Nanobody designs against ribosomal protein HS6-type

The target is ribosomal protein HS6-type (S12/L30/L7a) from Clostridium.

Target sequence: MEKDKFLKFLGLVKKSGRLKEGYNKCEETIKAGNSELVIISVDASLNTKDKFNTYASRFHTEIIEHFTKEELGTALGRPEINILCITDKNMSKKLLELWQKKI

Starting nanobody, numbered sequentially along the chain: QVQLQESGGGLVQAGGSLRLSCAASGRLSRFPAVGWYRQAPGKERELVATIIGFGFPSYADSVRGRFTIARDNAKNTVYLQMNSLNPEDTAVYYCNAARFLRGSTSMIDYWGQGTQVTVSS

All structures and binding outcomes here are computed predictions, not measurements.

Candidate 1. Checked in silico, T50I/F56P/F100Y looks like a large downgrade from the starting design. Originally, the binder's CDR2 sets Thr50 against target Ser16 and Phe56 against target Phe9, Asn90, Met91 and Lys94, while Phe100 in CDR3 meets target Lys8 and Leu12. The variant cannot be placed reliably. Losing the broad aromatic contact at position 56 is a plausible cause, though the replacements cannot be separated.

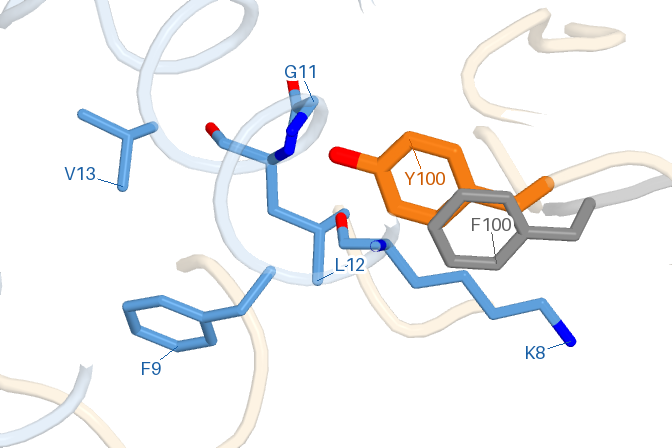
F100Y is overlaid on the earlier pose near target Lys8, Phe9 and Leu12, with the old side chain gray, the new one orange and target residues blue. In every panel, a dashed line is a polar contact in that particular model; the text goes by what most predictions agree on, which may be fewer bonds.

Candidate 2. Our calculations indicate that A33F/T50H/T105R strongly disfavors complex formation. The binder's Ala33 in CDR1 only grazes target Leu12 and Lys15, Thr50 rests on target Ser16, and Thr105 in CDR3 rests on target Ala75. All three side chains grow, so crowding may be why no dependable pose emerges.

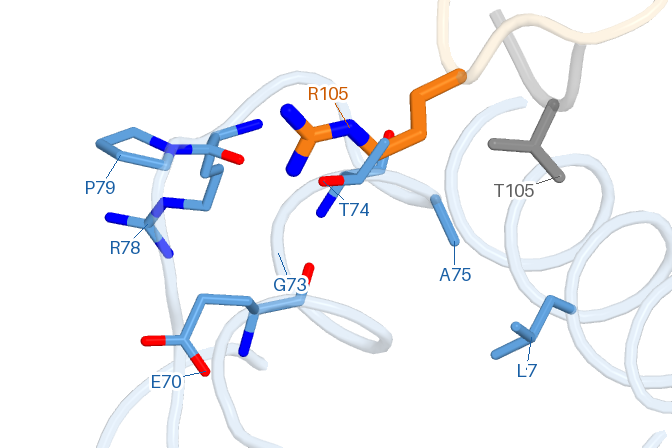
T105R is laid onto the earlier pose near target Leu7, Thr74 and Ala75.

Candidate 3. One would expect G55S/S58G/M107P to bind far more weakly than the best design so far. The binder's Gly55 has no lasting contact, but its Ser58 hydrogen-bonds to target Arg18 and the backbone of target Ser16, and its Met107 lies against target Leu12 and Lys15. Glycine removes the bonding hydroxyl and proline constrains CDR3. Either could contribute, and the new pose is too uncertain to tell.

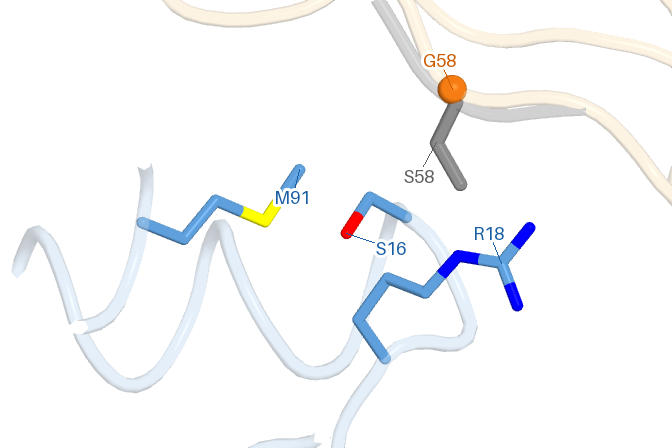
S58G is overlaid on the earlier pose beside target Ser16, Arg18 and Met91.

Candidate 4. Carrying P32T/D109P, the nanobody is probably a much weaker binder. Its Pro32 in CDR1 touches target Leu12, and its Asp109 in CDR3 forms a salt bridge with target Lys15. Proline cannot supply that negative charge, which may help explain why the model finds no convincing complex.

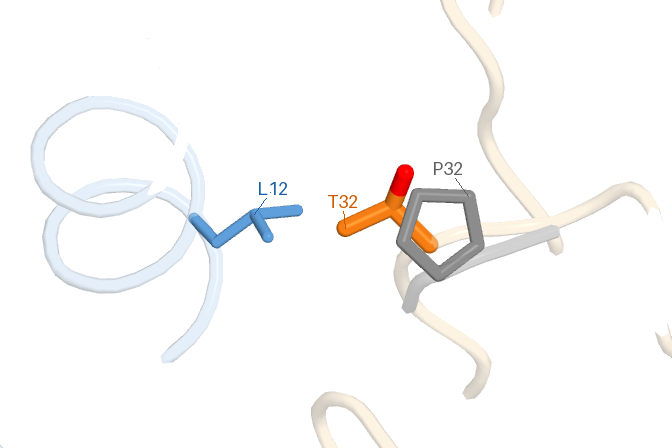
P32T is laid onto the earlier pose next to target Leu12.

Candidate 5. The F100L replacement is predicted to reduce affinity sharply. The binder's Phe100 covers Lys8 and Leu12, a turn apart on a target helix, and with leucine the binding geometry becomes uncertain. Since leucine is also hydrophobic, the site seems to need the ring's size or flat shape.

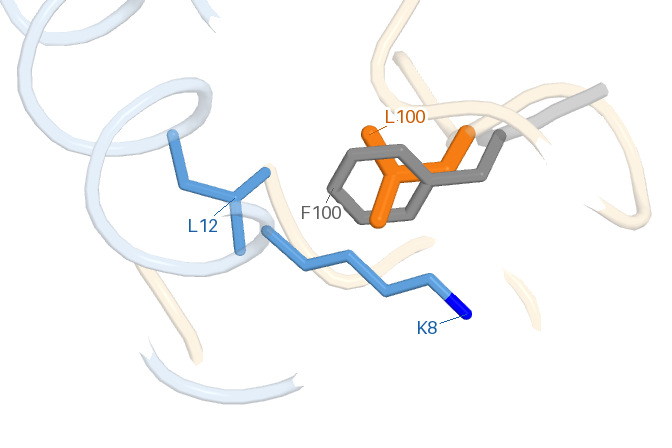
F100L is shown with target Lys8 and Leu12.

Candidate 6. According to the structural model, S104N greatly decreases binding. The binder's Ser104 in CDR3 merely brushes target Lys8, yet the asparagine variant has no reliable pose. The contacts do not explain so large an effect.

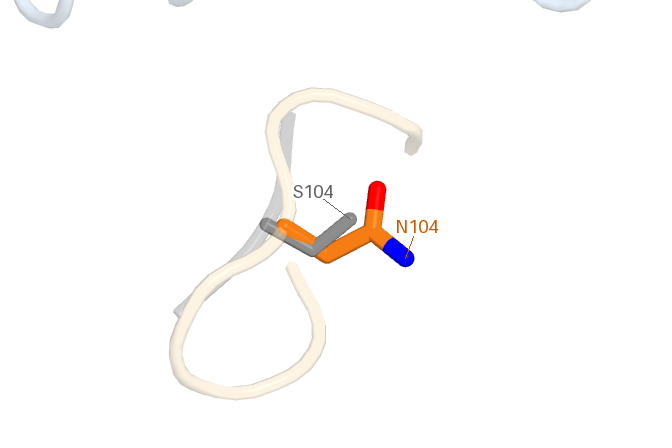
S104N is shown with no target residue close enough to be drawn.

Candidate 7. Checked in silico, I52T/T105S/D109E looks like a severe downgrade. The binder's Ile52 in CDR2 sits on a hydrophobic patch of target Phe9, Leu12 and Met91, and threonine would put a hydroxyl there. Serine also removes a methyl from binder position 105, by target Ala75, while glutamate lengthens the acid paired with target Lys15. No trustworthy pose shows which change matters.

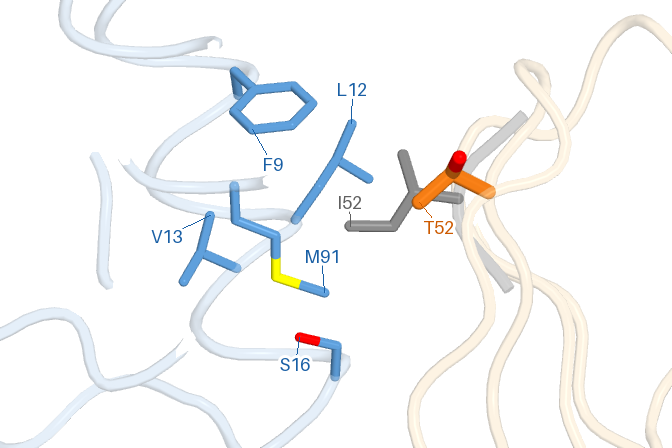
I52T is overlaid on the earlier pose among target Phe9, Leu12 and Met91.

Candidate 8. Our calculations indicate that T50K heavily disfavors the complex. The binder's compact Thr50 fits against target Ser16, whereas the lysine variant finds no settled position. A long, positive side chain probably suits this spot poorly, given that target Lys15 is next door.

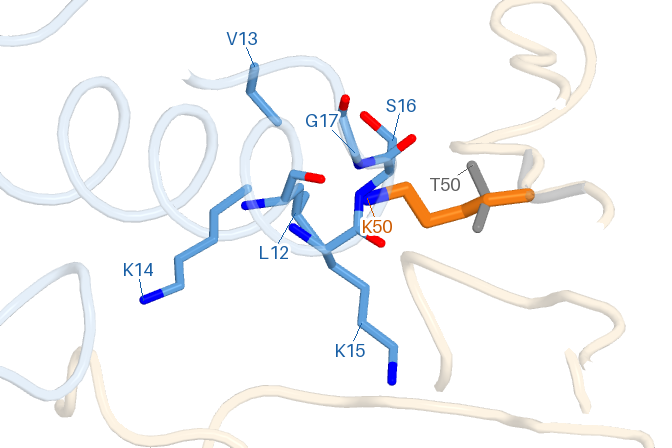
T50K is laid onto the earlier pose near target Lys15, Ser16 and Gly17.

Candidate 9. One would expect I52Y/Y59D/M107V to bind much less tightly than the best design so far. Tyrosine may be too bulky for binder Ile52's place by target Phe9, Leu12 and Met91, and valine has less reach than Met107 toward target Leu12. The binder's Tyr59 bonds to target Arg18 through its backbone, which aspartate could in principle still do. With the pose unresolved, these remain guesses.

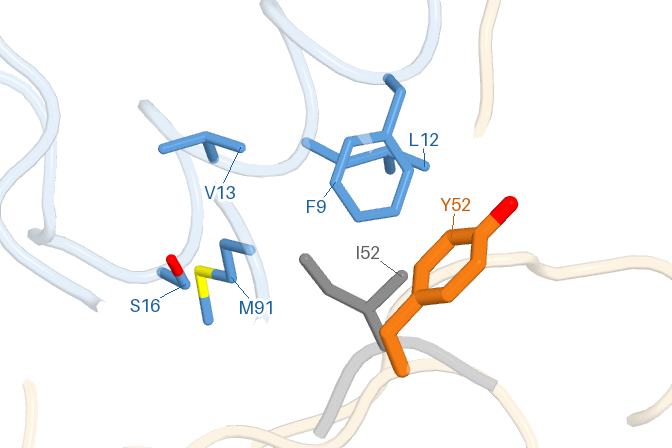
I52Y is overlaid on the earlier pose beside target Phe9, Leu12 and Met91.

Candidate 10. Carrying P32A, the nanobody is probably a stronger binder, and it becomes the best design so far. Alanine keeps proline's contact with target Leu12. The gains appear nearby, where binder Ala33 now rests on target Lys15 and binder Ile52 extends to target Val13 and Ser16. Removing the rigid ring may let CDR1 and its neighbors settle closer to the helix.

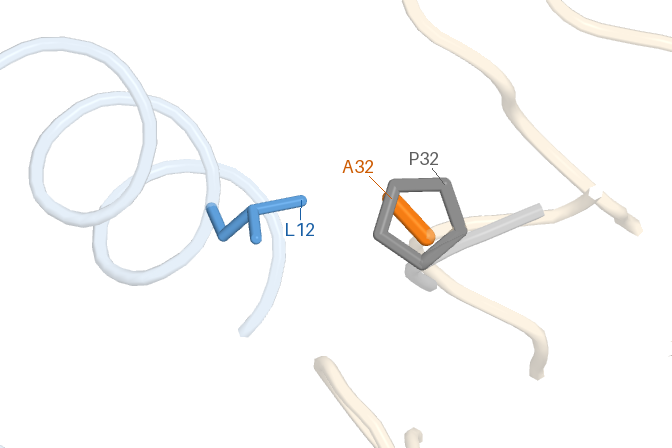
P32A is shown beside target Leu12.

Candidate 11. The G53P/S58K replacements are predicted to lower affinity greatly relative to the P32A design. The binder's Gly53 in CDR2 skims target Leu12, and its Ser58 hydrogen-bonds to target Ser16 and Arg18. Proline restricts the loop, and lysine brings a positive charge toward that arginine. Either might account for the lack of a credible pose.

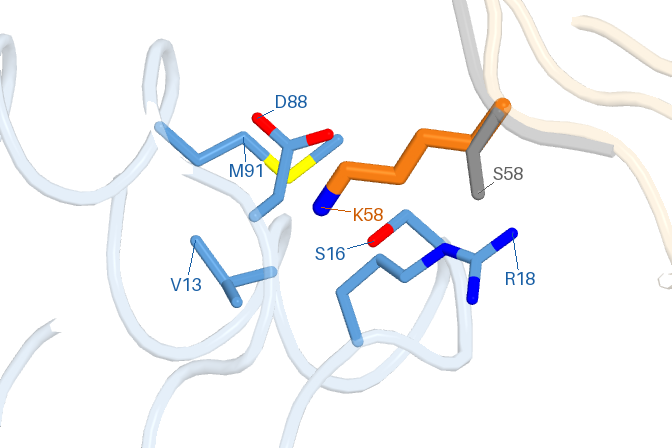
S58K is laid onto the earlier pose near target Ser16, Arg18 and Asp88.

Candidate 12. According to the structural model, I52L decreases binding. The binder's Ile52 touches target Phe9, Leu12, Val13, Ser16 and Met91, but leucine retains only Leu12. Binder Ala32 also loses target Leu12, and binder Phe56 loses target Phe9 and Asn90. New contacts do not compensate: binder Thr50 bonds to the backbone of target Lys15, Ser58 meets target Ser16, and Thr105 reaches target Asp4. The two side chains are isomers, so isoleucine's shape seems to be what seats CDR2.

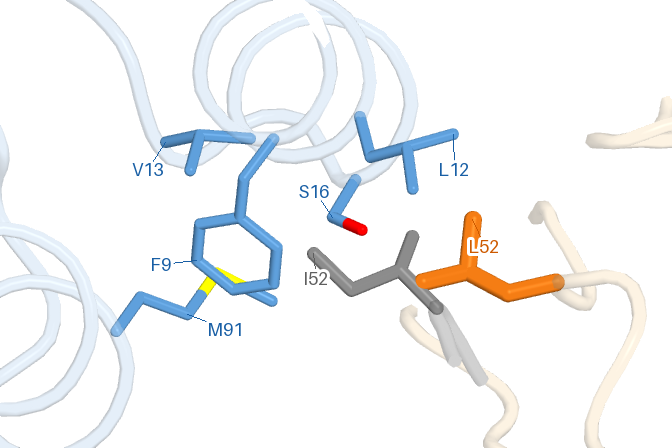
I52L is shown among target Phe9, Leu12, Val13, Ser16 and Met91.

Candidate 13. Checked in silico, F100R looks like a major downgrade. The binder's ring over target Lys8 and Leu12 gives way to a flexible, positive side chain, and the complex cannot be modeled with confidence. Repulsion from target Lys8 may contribute, but neutral leucine also fares badly, so loss of the ring is the simpler shared explanation.

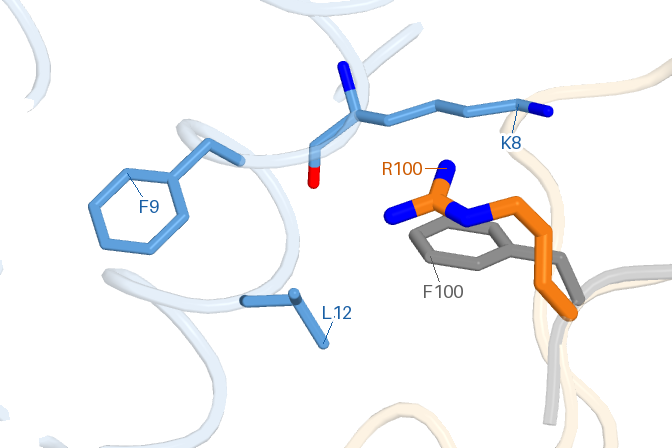
F100R is overlaid on the earlier pose by target Lys8, Phe9 and Leu12.

Candidate 14. Our calculations indicate that L28I/M107L favors complex formation, and both replacements join P32A in the best design so far. Binder position 28 in CDR1 makes no steady contact before or after, and Leu107 lies on target Leu12 as methionine does. The less flexible leucine may be cheaper to hold in place, but the contacts neither explain the gain nor assign it to one replacement.

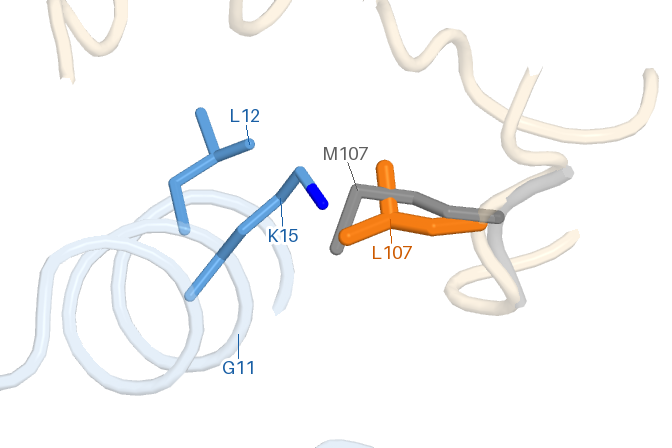
M107L is shown with target Gly11, Leu12 and Lys15.

Candidate 15. One would expect T50S/S104A/D109S to bind far more weakly than the best design so far. The binder gives up a methyl beside target Ser16, a hydroxyl near target Lys8 and the charge that pairs with target Lys15. The salt bridge is the most obvious loss, though this variant has no well-defined pose and does not isolate it.

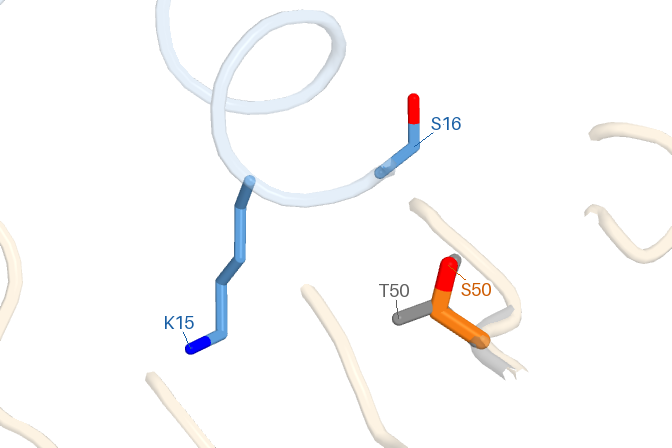
T50S is laid onto the earlier pose beside target Lys15 and Ser16.

Candidate 16. Carrying T50R/T105H, the nanobody is probably a far weaker binder. In the best design so far, its Thr50 touches target Ser16 and its Thr105 now touches target Lys8. Both replacements add bulk, and the model cannot dock the result reliably. Arginine may repeat the difficulty of lysine at binder position 50, leaving histidine's own effect unknown.

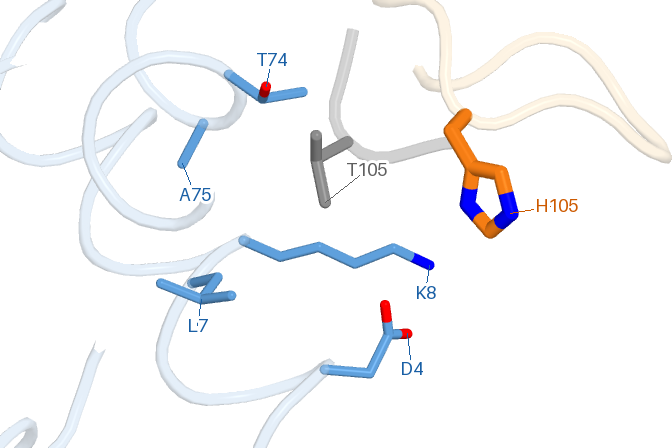
T105H is overlaid on the earlier pose near target Leu7, Lys8 and Ala75.

Candidate 17. The G53L/P57T/T105V replacements are predicted to enhance affinity, and all are carried forward. The binder's Leu53 lies against target Leu12, which glycine only skims, and its Phe54 gains target Phe9 and Lys94. Binder Val105, with a methyl in place of threonine's hydroxyl, extends from target Lys8 to Asp4, Leu7, Thr74 and Ala75. Binder Thr57 stays peripheral, near target Met91. Meanwhile, binder Ile52 loses target Val13, and Ser58 loses its hydrogen bonds to target Ser16 and Arg18. Broader nonpolar contact appears to outweigh these losses, although no single replacement can be credited.

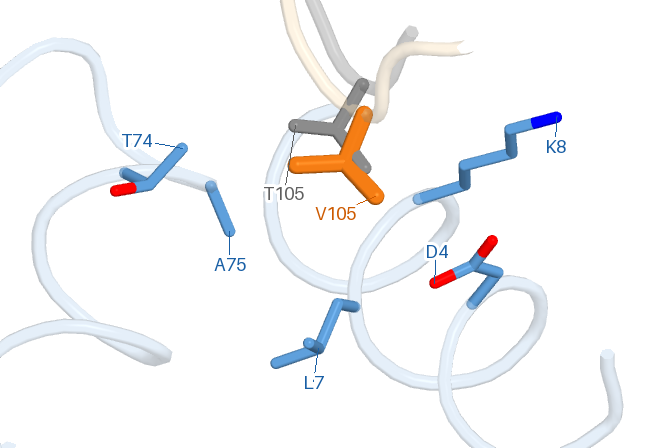
T105V is shown among target Asp4, Leu7, Lys8, Thr74 and Ala75.

Candidate 18. According to the structural model, T50D leaves binding about unchanged, so the binder keeps Thr50. Aspartate preserves the contact with target Ser16 and adds a hydrogen bond to it. The cost of stripping water from a carboxylate may cancel that benefit.

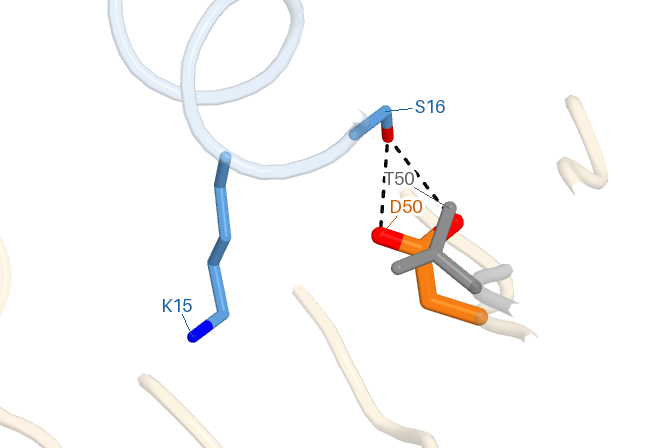
T50D is shown beside target Lys15 and Ser16.

Candidate 19. Checked in silico, S58D/Y59L/N96A looks like a steep downgrade. The binder's Ser58 now rests on target Ser16, its Tyr59 backbone bonds to target Arg18, and its Asn96 in CDR3 hydrogen-bonds to target Lys15. Alanine cannot make that last bond, and any attraction between the new aspartate and target Arg18 fails to yield a clear pose. The individual effects are unknown.

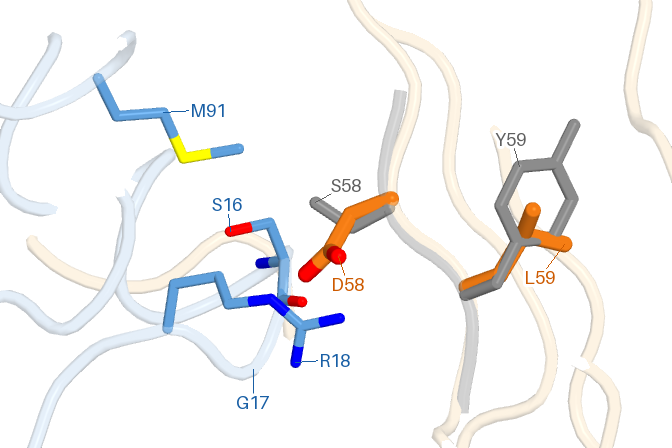
S58D/Y59L is overlaid on the earlier pose near target Ser16, Gly17 and Arg18.

The best design overall is candidate 17, which carries L28I/P32A/G53L/P57T/T105V/M107L. It has a confidently modeled interface and is predicted to bind far better than the start.

Final sequence: QVQLQESGGGLVQAGGSLRLSCAASGRISRFAAVGWYRQAPGKERELVATIILFGFTSYADSVRGRFTIARDNAKNTVYLQMNSLNPEDTAVYYCNAARFLRGSVSLIDYWGQGTQVTVSS

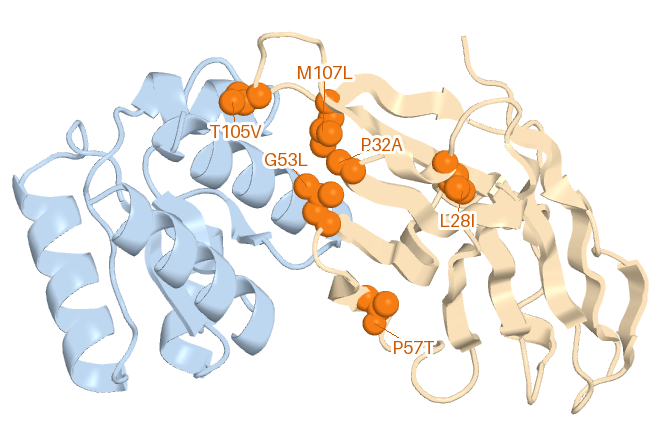
The whole final complex shows the target in pale blue and the binder in pale orange, with side chains that differ from the start as orange spheres.

The predictions favor a closely fitted nonpolar surface around target Leu12, formed by binder Ala32, Ile52, Leu53, Phe100 and Leu107. Single replacements support alanine over proline at 32, isoleucine over leucine at 52 and phenylalanine over leucine or arginine at 100. The binder's aromatic Phe54 and Phe56 cover target Phe9 and Lys94, and its small, hydrophobic Val105 fits by target Leu7 and Ala75, though none of these is tested alone.

The favored designs also keep polar partners for target Lys15: hydrogen bonds from binder Asn96 and framework Tyr37, and a salt bridge from Asp109. Binder position 50, facing target Ser16, accepts threonine or aspartate. Target Arg18 retains a bond to the backbone of binder Tyr59, while the hydrogen bonds of binder Ser58 appear dispensable.

The predictions argue against long, positive side chains at binder positions 50 and 100, and against asparagine at 104. Every candidate that introduces a proline or replaces binder Asp109 also scores poorly, but always alongside other changes, so those warnings are less certain.